Side-chain replacements in a minibinder against a Pseudomonas type III secretion protein

This site on a Pseudomonas type III secretion protein mixes nonpolar side chains with charges of both signs, spread over helices and loops. A binder has to cover the nonpolar surface while leaving the polar groups either water or a suitable partner. All structures here are modeled, and every binding outcome is a prediction drawn from them, not a measurement.

Target sequence: MNDIDAWVQWWALPWRYAHPHWQILDASPALLRNQHAGASKSLGIAPCLPCAPTTSLMQLALAQPAHYDALLQRVERICRTTPSAARDDTQRLWCQRLARALHPQDWLEPADDPLQLLRAWLEPPVWQRLRLRFAPARIETLEQKPVPAISSAKLRTLWQTVLWHTRAGDEGHNHADTPHD

Starting binder: MDPADELYAEYLDIVFGGGDLDSPDNAEVVTRQRIYLALKGLRVLAEENDNKILKKELKIFIKRNKKATTIEERRKLRKEIKETILKFEKGEI

This is the structural model for those sequences.
């Protein structure tokens, strides 16, 4: 299955990719339009036709669950590393540079879930589908707080940089010279 | 309003981007790509409903969407898509 076909399948039927604890009462494989609308409404998903994804967005939406944990741990470390801290040999150089460029130390309170930064970056139709990949109790807690007020340009830089450096299956090949079309 | 018409009207509103079919070429390219993705999404739903007739019709619409070069062809195509979806929702296909 090519990435575009996987993207539209995920977009249309996101509950098939959901964390097991979601209660999907209308998850019948025979999806009439009314049953699809009912399942969408019960999960808080507004009707929306698929947007054209970037490569980074497809990578994110179609990632394995373990990749989300690693991705979020990386982002959390970037945000909680102080710029004046002593050199940290365990942190990759690009992470240190990104932290210095973005100054993200006040983006997350100490108890905040780093998933807030993903929620803050994504457009609502994408977030409404992607959040299903996480435990519903986690999402309920997350959404009780307001979306962090962070510059959209800084969020875009954060996520595009992190997703580029953490691409699954592309470890020995540098595509820094790849056209950005 | 019939719930089927409401959901389909929302899909069409998103496909047209709230814009006119006389939009500039760049907006038209984006609109054609969104229609393509929407037709593929509807085909997934047809497969889930085991509706071979709708699946076949959507496959033809995808091919026609790639070939439609004039505004008149695109308007006719979009009208036919709407009519086909309405038949599906009425149980006629």
């Amino acid at each position: 299955m090519n990435d575009i076909d996987a993207w539209v399948q995920w977009w249309a039927l996101p509950w098939r990719y959901a964390h097991p604890h979601w209660q999907i009462l209308d998850a019948s494989p025979a999806l009439l339009r009314n049953q699809h609308a009912g399942a969408s409404k019960s999960l808080g998903i507004a009707p929306c036709l698929p947007c054209a994804p970037t490569t980074s967005l497809m990578q994110l939406a179609l990632a394995q669950p373990a990749h989300y944990d690693a991705l979020l741990q990386r982002v959390e470390r970037i945000c909680r590393t102080t710029p004046s801290a002593a050199r940290d040999d365990t942190q990759r150089l690009w992470c240190q540079r990104l932290a210095r460029a973005l100054h993200p130390q006040d983006w997350l309170e100490p108890a905040d879930d780093p998933l807030q930064l993903l929620r803050a970056w994504l457009e609502p139709p994408v977030w409404q589908r992607l959040r299903l990949r996480f435990a519903p109790a986690r999402i309920e807690t997350l959404e009780q707080k307001p979306v962090p007020a962070i510059s959209s340009a800084k969020l875009r830089t954060l996520w595009q940089t992190v997703l580029w450096h953490t691409r699954a299956g592309d470890e020995g090949h540098n595509h820094a010279d790849t056209p950005h079309d | 309003m019939d719930p089927a018409d409401e959901l389909y009207a929302e899909y069409l509103d998103i496909v047209f981007g709230g814009g006119d079919l006389d939009s500039p070429d760049n907006a038209e390219v984006v609109t054609r790509q969104r229609i393509y993705l929407a037709l593929k999404g509807l085909r997934v739903l047809a497969e889930e409903n085991d509706n071979k007739i709708l699946k076949k019709e959507l496959k033809i619409f995808i091919k026609r969407n790639k070939k439609a070069t004039t505004i008149e062809e695109r308007r006719k195509l979009r009208k036919e898509i709407k009519e086909t979806i309405l038949k599906f929702e009425k149980g006629e296909i």

The starting binder meets the target mainly through its second helix, where Leu37, Val44 and Leu45 supply packing, and Lys40 and Glu48 form salt bridges with target Asp5 and Arg16. Each trial modifies the incumbent, the best design so far, and is compared with it.

Trial 1 makes the replacement Leu45Ile in the second helix, and the prediction is a gain in affinity. Leucine touches target Leu13 and His36. Isoleucine keeps only His36, but the binder shifts and its Val44 reaches target Ala12. Branching nearer the backbone may let the helix settle more closely. This variant becomes the incumbent.

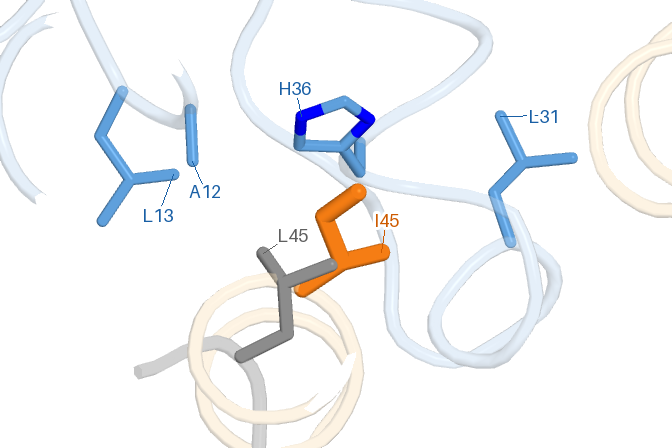
Leu45Ile, with the old side chain in gray, the new one in orange, and target Ala12, Leu13, Leu31 and His36 in blue. Dashes in these pictures mark polar contacts in a single prediction; the text counts only contacts that most of the models share.

In trial 2, Glu10Leu with Tyr36Trp is expected to weaken the complex. Binder Glu10, in the first helix, only grazes target Pro47, and Tyr36, in the second, has no consistent partner. The variant cannot be placed reliably on the target, so contacts do not explain the loss.

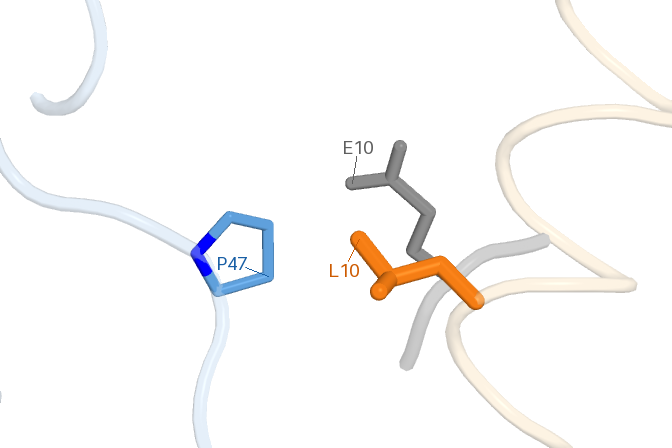
Glu10Leu near target Pro47, with the variant laid onto the earlier design's pose.

Trial 3 is Ile45Asp, whose predicted affinity comes out far behind the incumbent's. Isoleucine rests against target His36, whereas aspartate yields no dependable binding arrangement. The likely cost is stripping water from a carboxylate where a hydrocarbon had fitted.

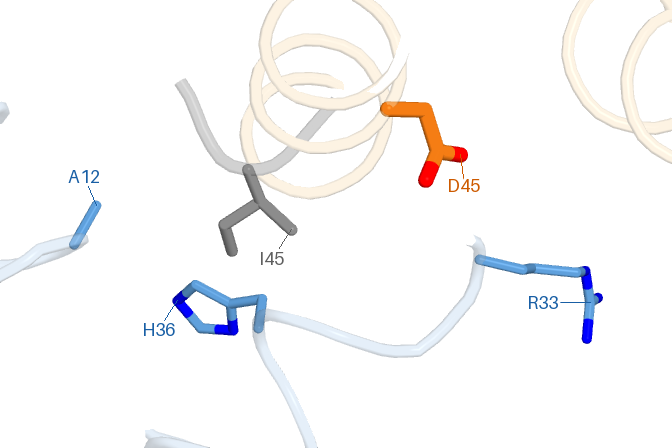
Ile45Asp laid onto the earlier design's pose, with target Ala12, Arg33 and His36.

With Val15Tyr and Ile45Tyr in trial 4, computed affinity falls sharply. In the incumbent, Val15 of the first helix brushes target Leu49 and Ile45 meets target His36; the variant's placement is uncertain. An aromatic ring may be too bulky at either position, but the two effects cannot be separated.

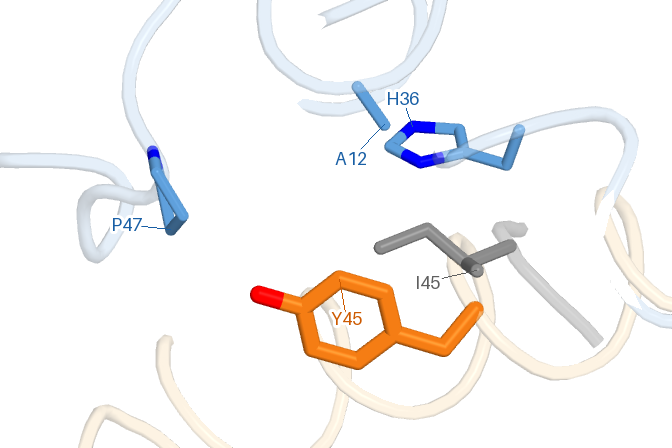
Ile45Tyr laid onto the earlier design's pose, with target Ala12, His36 and Pro47.

For trial 5, Glu48Leu, the model suggests a loss in affinity. Leucine still lies against target Leu13 but cannot form the salt bridge to Arg16. The binder moves, gaining contacts with target Leu49 and Val8 while its Val44 and Ile45 lose target Ala12 and His36. Packing alone seems a poor substitute for the charge pair.

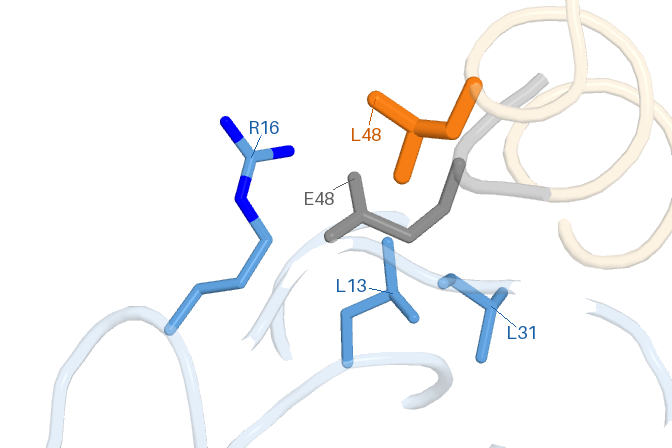
Glu48Leu with target Leu13, Arg16 and Leu31, the old binder laid onto the new pose.

Ile45Val, in trial 6, is expected to weaken binding. Valine keeps isoleucine's branching but is one carbon smaller, and the variant finds no well-defined position. It may be too short to maintain the packing against target His36.

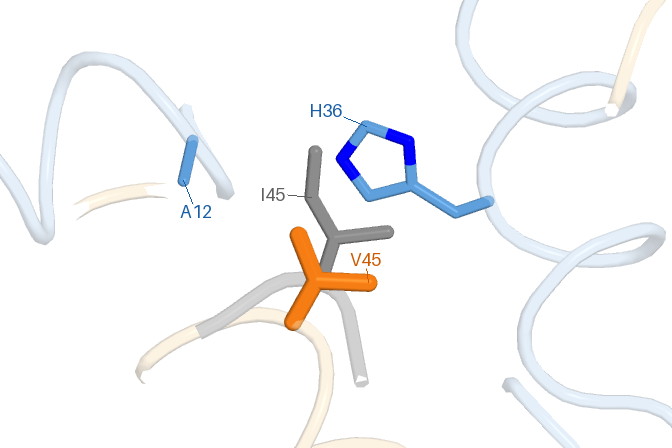
Ile45Val beside target Ala12 and His36.

Trial 7 combines Asp2Glu and Val44Gly, and its modeled affinity trails the incumbent's. Binder position 2, in a loop, has no stable target contact before or after. Glycine gives up valine's packing on target Ala12 and Leu13, and binder Glu48 also loses Leu13 as the pose changes, though contacts form with target Leu49 and Val8. Glycine, which also tends to destabilize helices, is the likelier cause, but it is not tested alone.

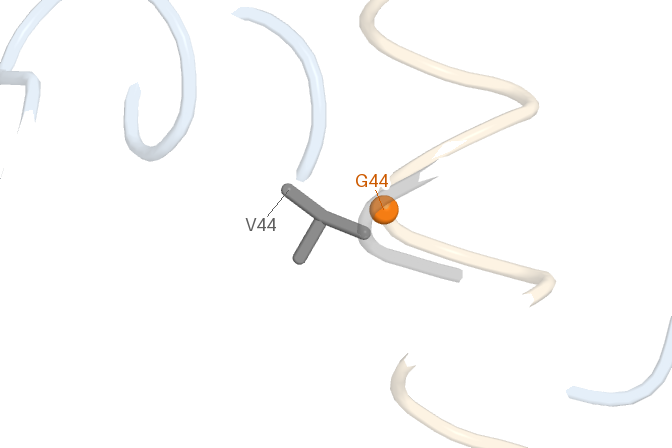
Val44Gly, with the old binder laid onto the new pose and no target residue near enough to draw.

With Glu10Leu and Tyr36Val in trial 8, predicted affinity drops. Between them, the original residues offer only Glu10's light touch on target Pro47, and the variant has no trustworthy pose to explain the result. Glu10Leu is shared with trial 2, but both trials also remove Tyr36, so either position could be responsible.

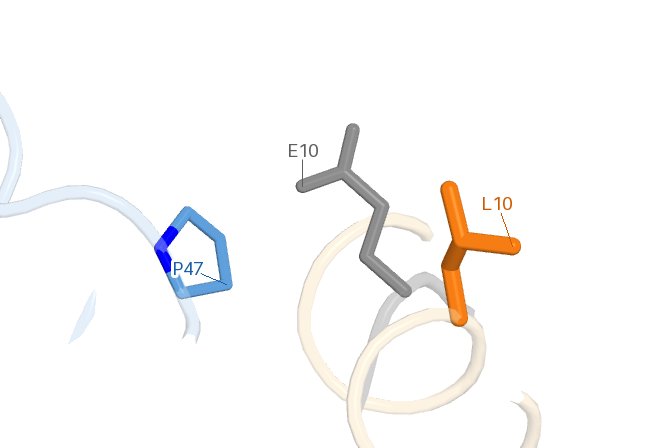
Glu10Leu beside target Pro47.

The prediction for trial 9, Leu37Gln, is a large loss in affinity. Leucine, on the second helix, sits against target Ala52; with glutamine, the binder's placement becomes unreliable. A polar amide probably finds too little hydrogen bonding on this nonpolar patch to repay its lost water.

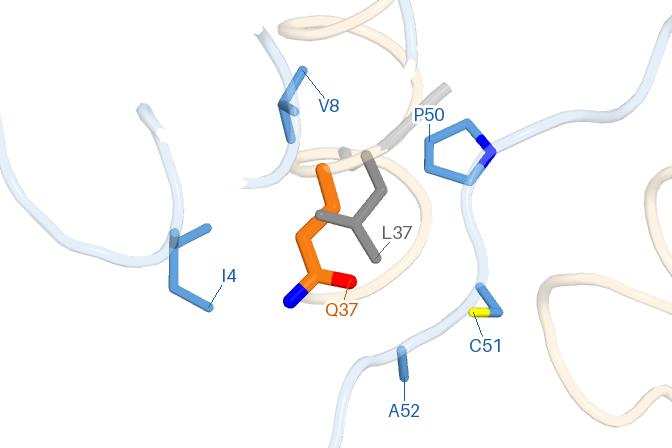
Leu37Gln among target Ile4, Val8, Pro50, Cys51 and Ala52.

In trial 10, Glu48Lys is expected to weaken the complex greatly. Glutamate touches target Leu13 and pairs with Arg16, while the lysine variant has no clear docking position. Reversing the charge plausibly turns attraction into repulsion, consistent with a heavier penalty than for neutral leucine.

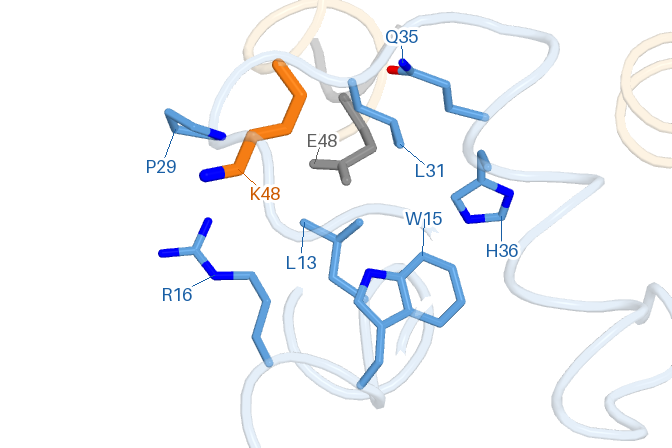
Glu48Lys with nearby target residues including Leu13, Trp15, Arg16 and His36.

Trial 11 is Gly41Leu, whose computed affinity comes out far ahead of the incumbent's. Glycine, on the second helix, scarcely reaches target Val8 and Ala12. Leucine packs against target Ala12, Leu49 and Pro50, apparently filling a nonpolar gap between a target helix and loop. It is carried forward with Ile45.

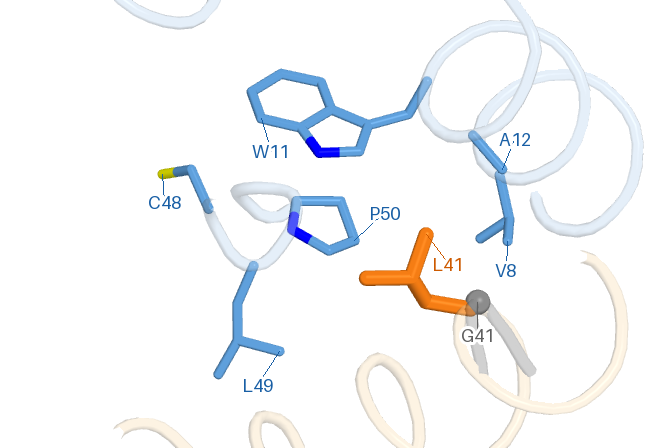
Gly41Leu among target Val8, Trp11, Ala12, Cys48, Leu49 and Pro50.

With Arg34Ile and Ile45Thr in trial 12, modeled affinity falls steeply. Beforehand, binder Arg34 skims target Leu49 and Ile45 contacts target His36; afterward, no arrangement is convincing. A penalty for small, polar threonine would fit the other results at position 45, though removing the arginine may contribute.

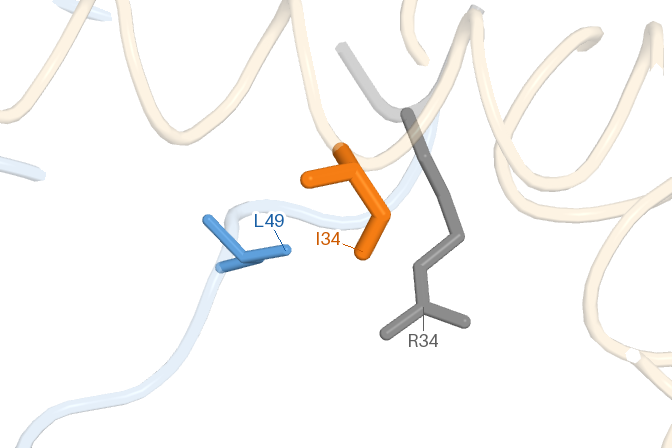
Arg34Ile near target Leu49, with the variant laid onto the earlier design's pose.

For trial 13, Glu48Asp with Glu83Lys, the model points to lower affinity. The shorter aspartate keeps target Leu13 and the Arg16 salt bridge but loses His36, and binder Asn49 loses hydrogen bonds to the backbone of target Gln35 and His36. Binder position 83, in the fourth helix, has no steady contact in either form. The lost contacts could account for the decline, but the charge reversal at 83 cannot be excluded.

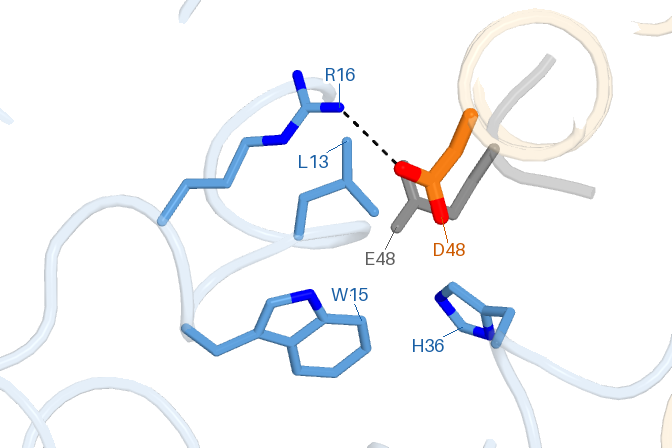
Glu48Asp with target Leu13, Trp15, Arg16 and His36.

In trial 14, Tyr8Asp with Glu48Asp is expected to strengthen the complex greatly. Binder Asp48 again keeps target Leu13 and Arg16 while losing His36. Binder Tyr8 has no regular contact, and its replacement lies near target Asp5, a normally unfavorable meeting of like charges. These local contacts do not explain the gain, but a change in pose might. The first helix gives up contacts with target Pro47 and Leu49, Lys82 and Ile85 of the fourth helix take up Leu49, and binder Val44 gains target Gln9. Neither replacement is tested alone, and both pass into the incumbent.

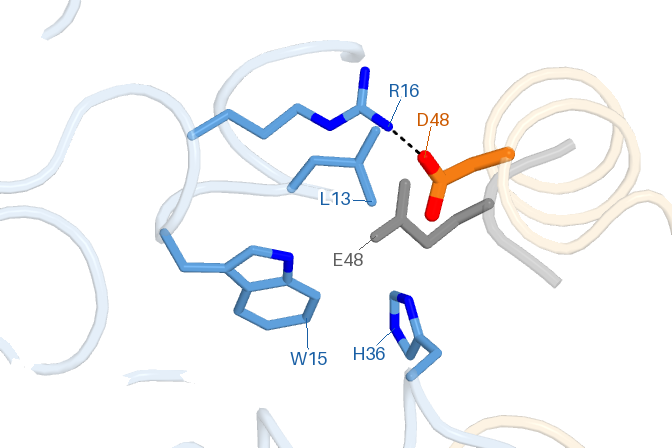
Glu48Asp in trial 14, beside target Leu13, Trp15, Arg16 and His36.

Trial 15 pairs Phe88Asn with Glu89Leu in the fourth helix, and its predicted affinity lands far behind. Phe88 packs against target Asn34 and His36, with a backbone hydrogen bond to Asn34, while Glu89 touches target Pro47 and hydrogen-bonds to the Cys48 backbone. The replacements lose all of this, leaving Leu89 just brushing target Arg33. The shifted binder also loses its fourth-helix packing on target Leu49, and new salt bridges to Arg33 evidently do not compensate.

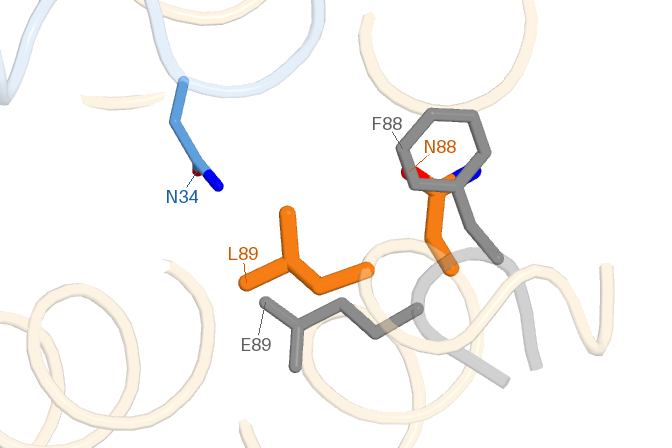
Glu89Leu and Phe88Asn with target Asn34, the old binder laid onto the new pose.

With Phe88Gln in trial 16, computed affinity drops sharply. Glutamine retains none of the contacts with target Asn34 and His36, and binder Lys82 and Ile85 again leave target Leu49 as the pose changes. Replacing the ring is enough by itself, which suggests that it anchors the fourth helix.

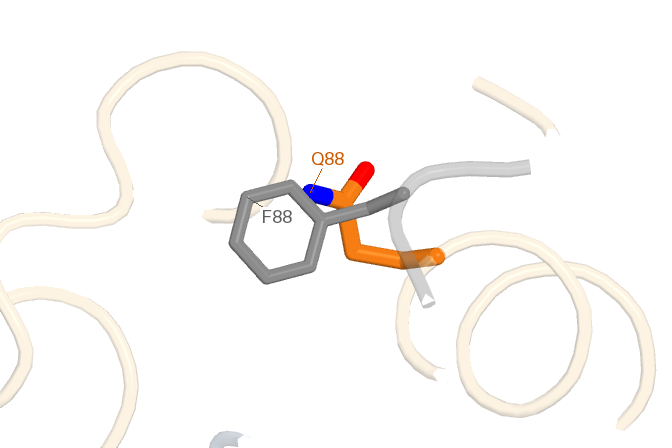
Phe88Gln, with the old binder laid onto the new pose and no target residue near enough to draw.

Trial 17 applies Ile45Val to the present incumbent, and the prediction is a large loss in affinity. Both side chains make only glancing contact with target Ala12 and His36, so the contacts leave the loss unexplained, although its direction agrees with trial 6.

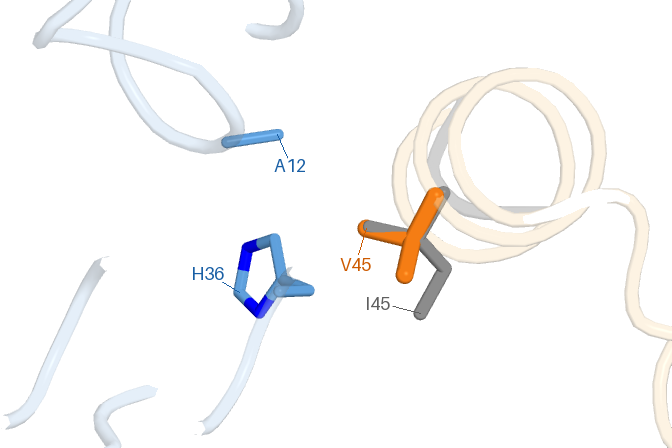
Ile45Val in trial 17, beside target Ala12 and His36.

The best design overall comes from trial 14. It carries Tyr8Asp, Gly41Leu, Leu45Ile and Glu48Asp, has a confidently modeled interface, and is predicted to bind far better than the start.

Final binder: MDPADELDAEYLDIVFGGGDLDSPDNAEVVTRQRIYLALKLLRVIAEDNDNKILKKELKIFIKRNKKATTIEERRKLRKEIKETILKFEKGEI

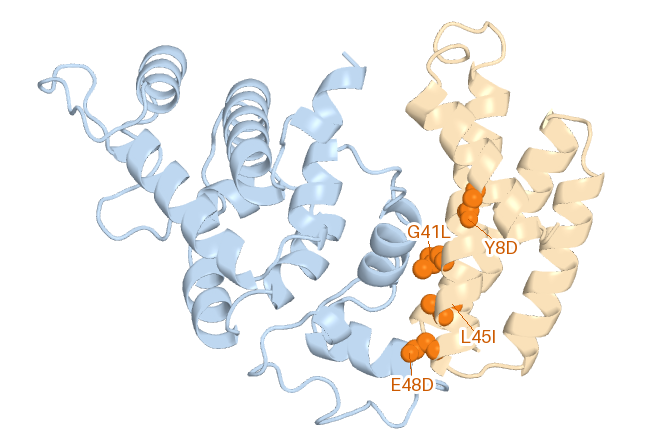
The final complex, with the target pale blue, the binder pale orange, and side chains that differ from the start as orange spheres.

Against this target, the predictions favor a nonpolar face on the binder's second helix: Leu37 against target Ala52, Leu41 among target Val8, Ala12, Leu49 and Pro50, and Val44 over target Gln9, Ala12 and Leu13. At position 45 they prefer isoleucine, even to leucine or valine. Complementary charges border this face, with an acid at 48 for target Arg16 and Lys40, never varied here, for target Asp5. On the fourth helix they favor aromatic Phe88 against target Asn34 and His36, while Lys82, Ile85, Leu86 and Glu89 cover the target loop from Pro47 to Leu49. Binder Asp8 is supported only in combination with Asp48. The predictions argue against polar side chains at 37, 45 and 88, a neutral or positive residue at 48, and small side chains that leave gaps at 41, 45 and probably 44.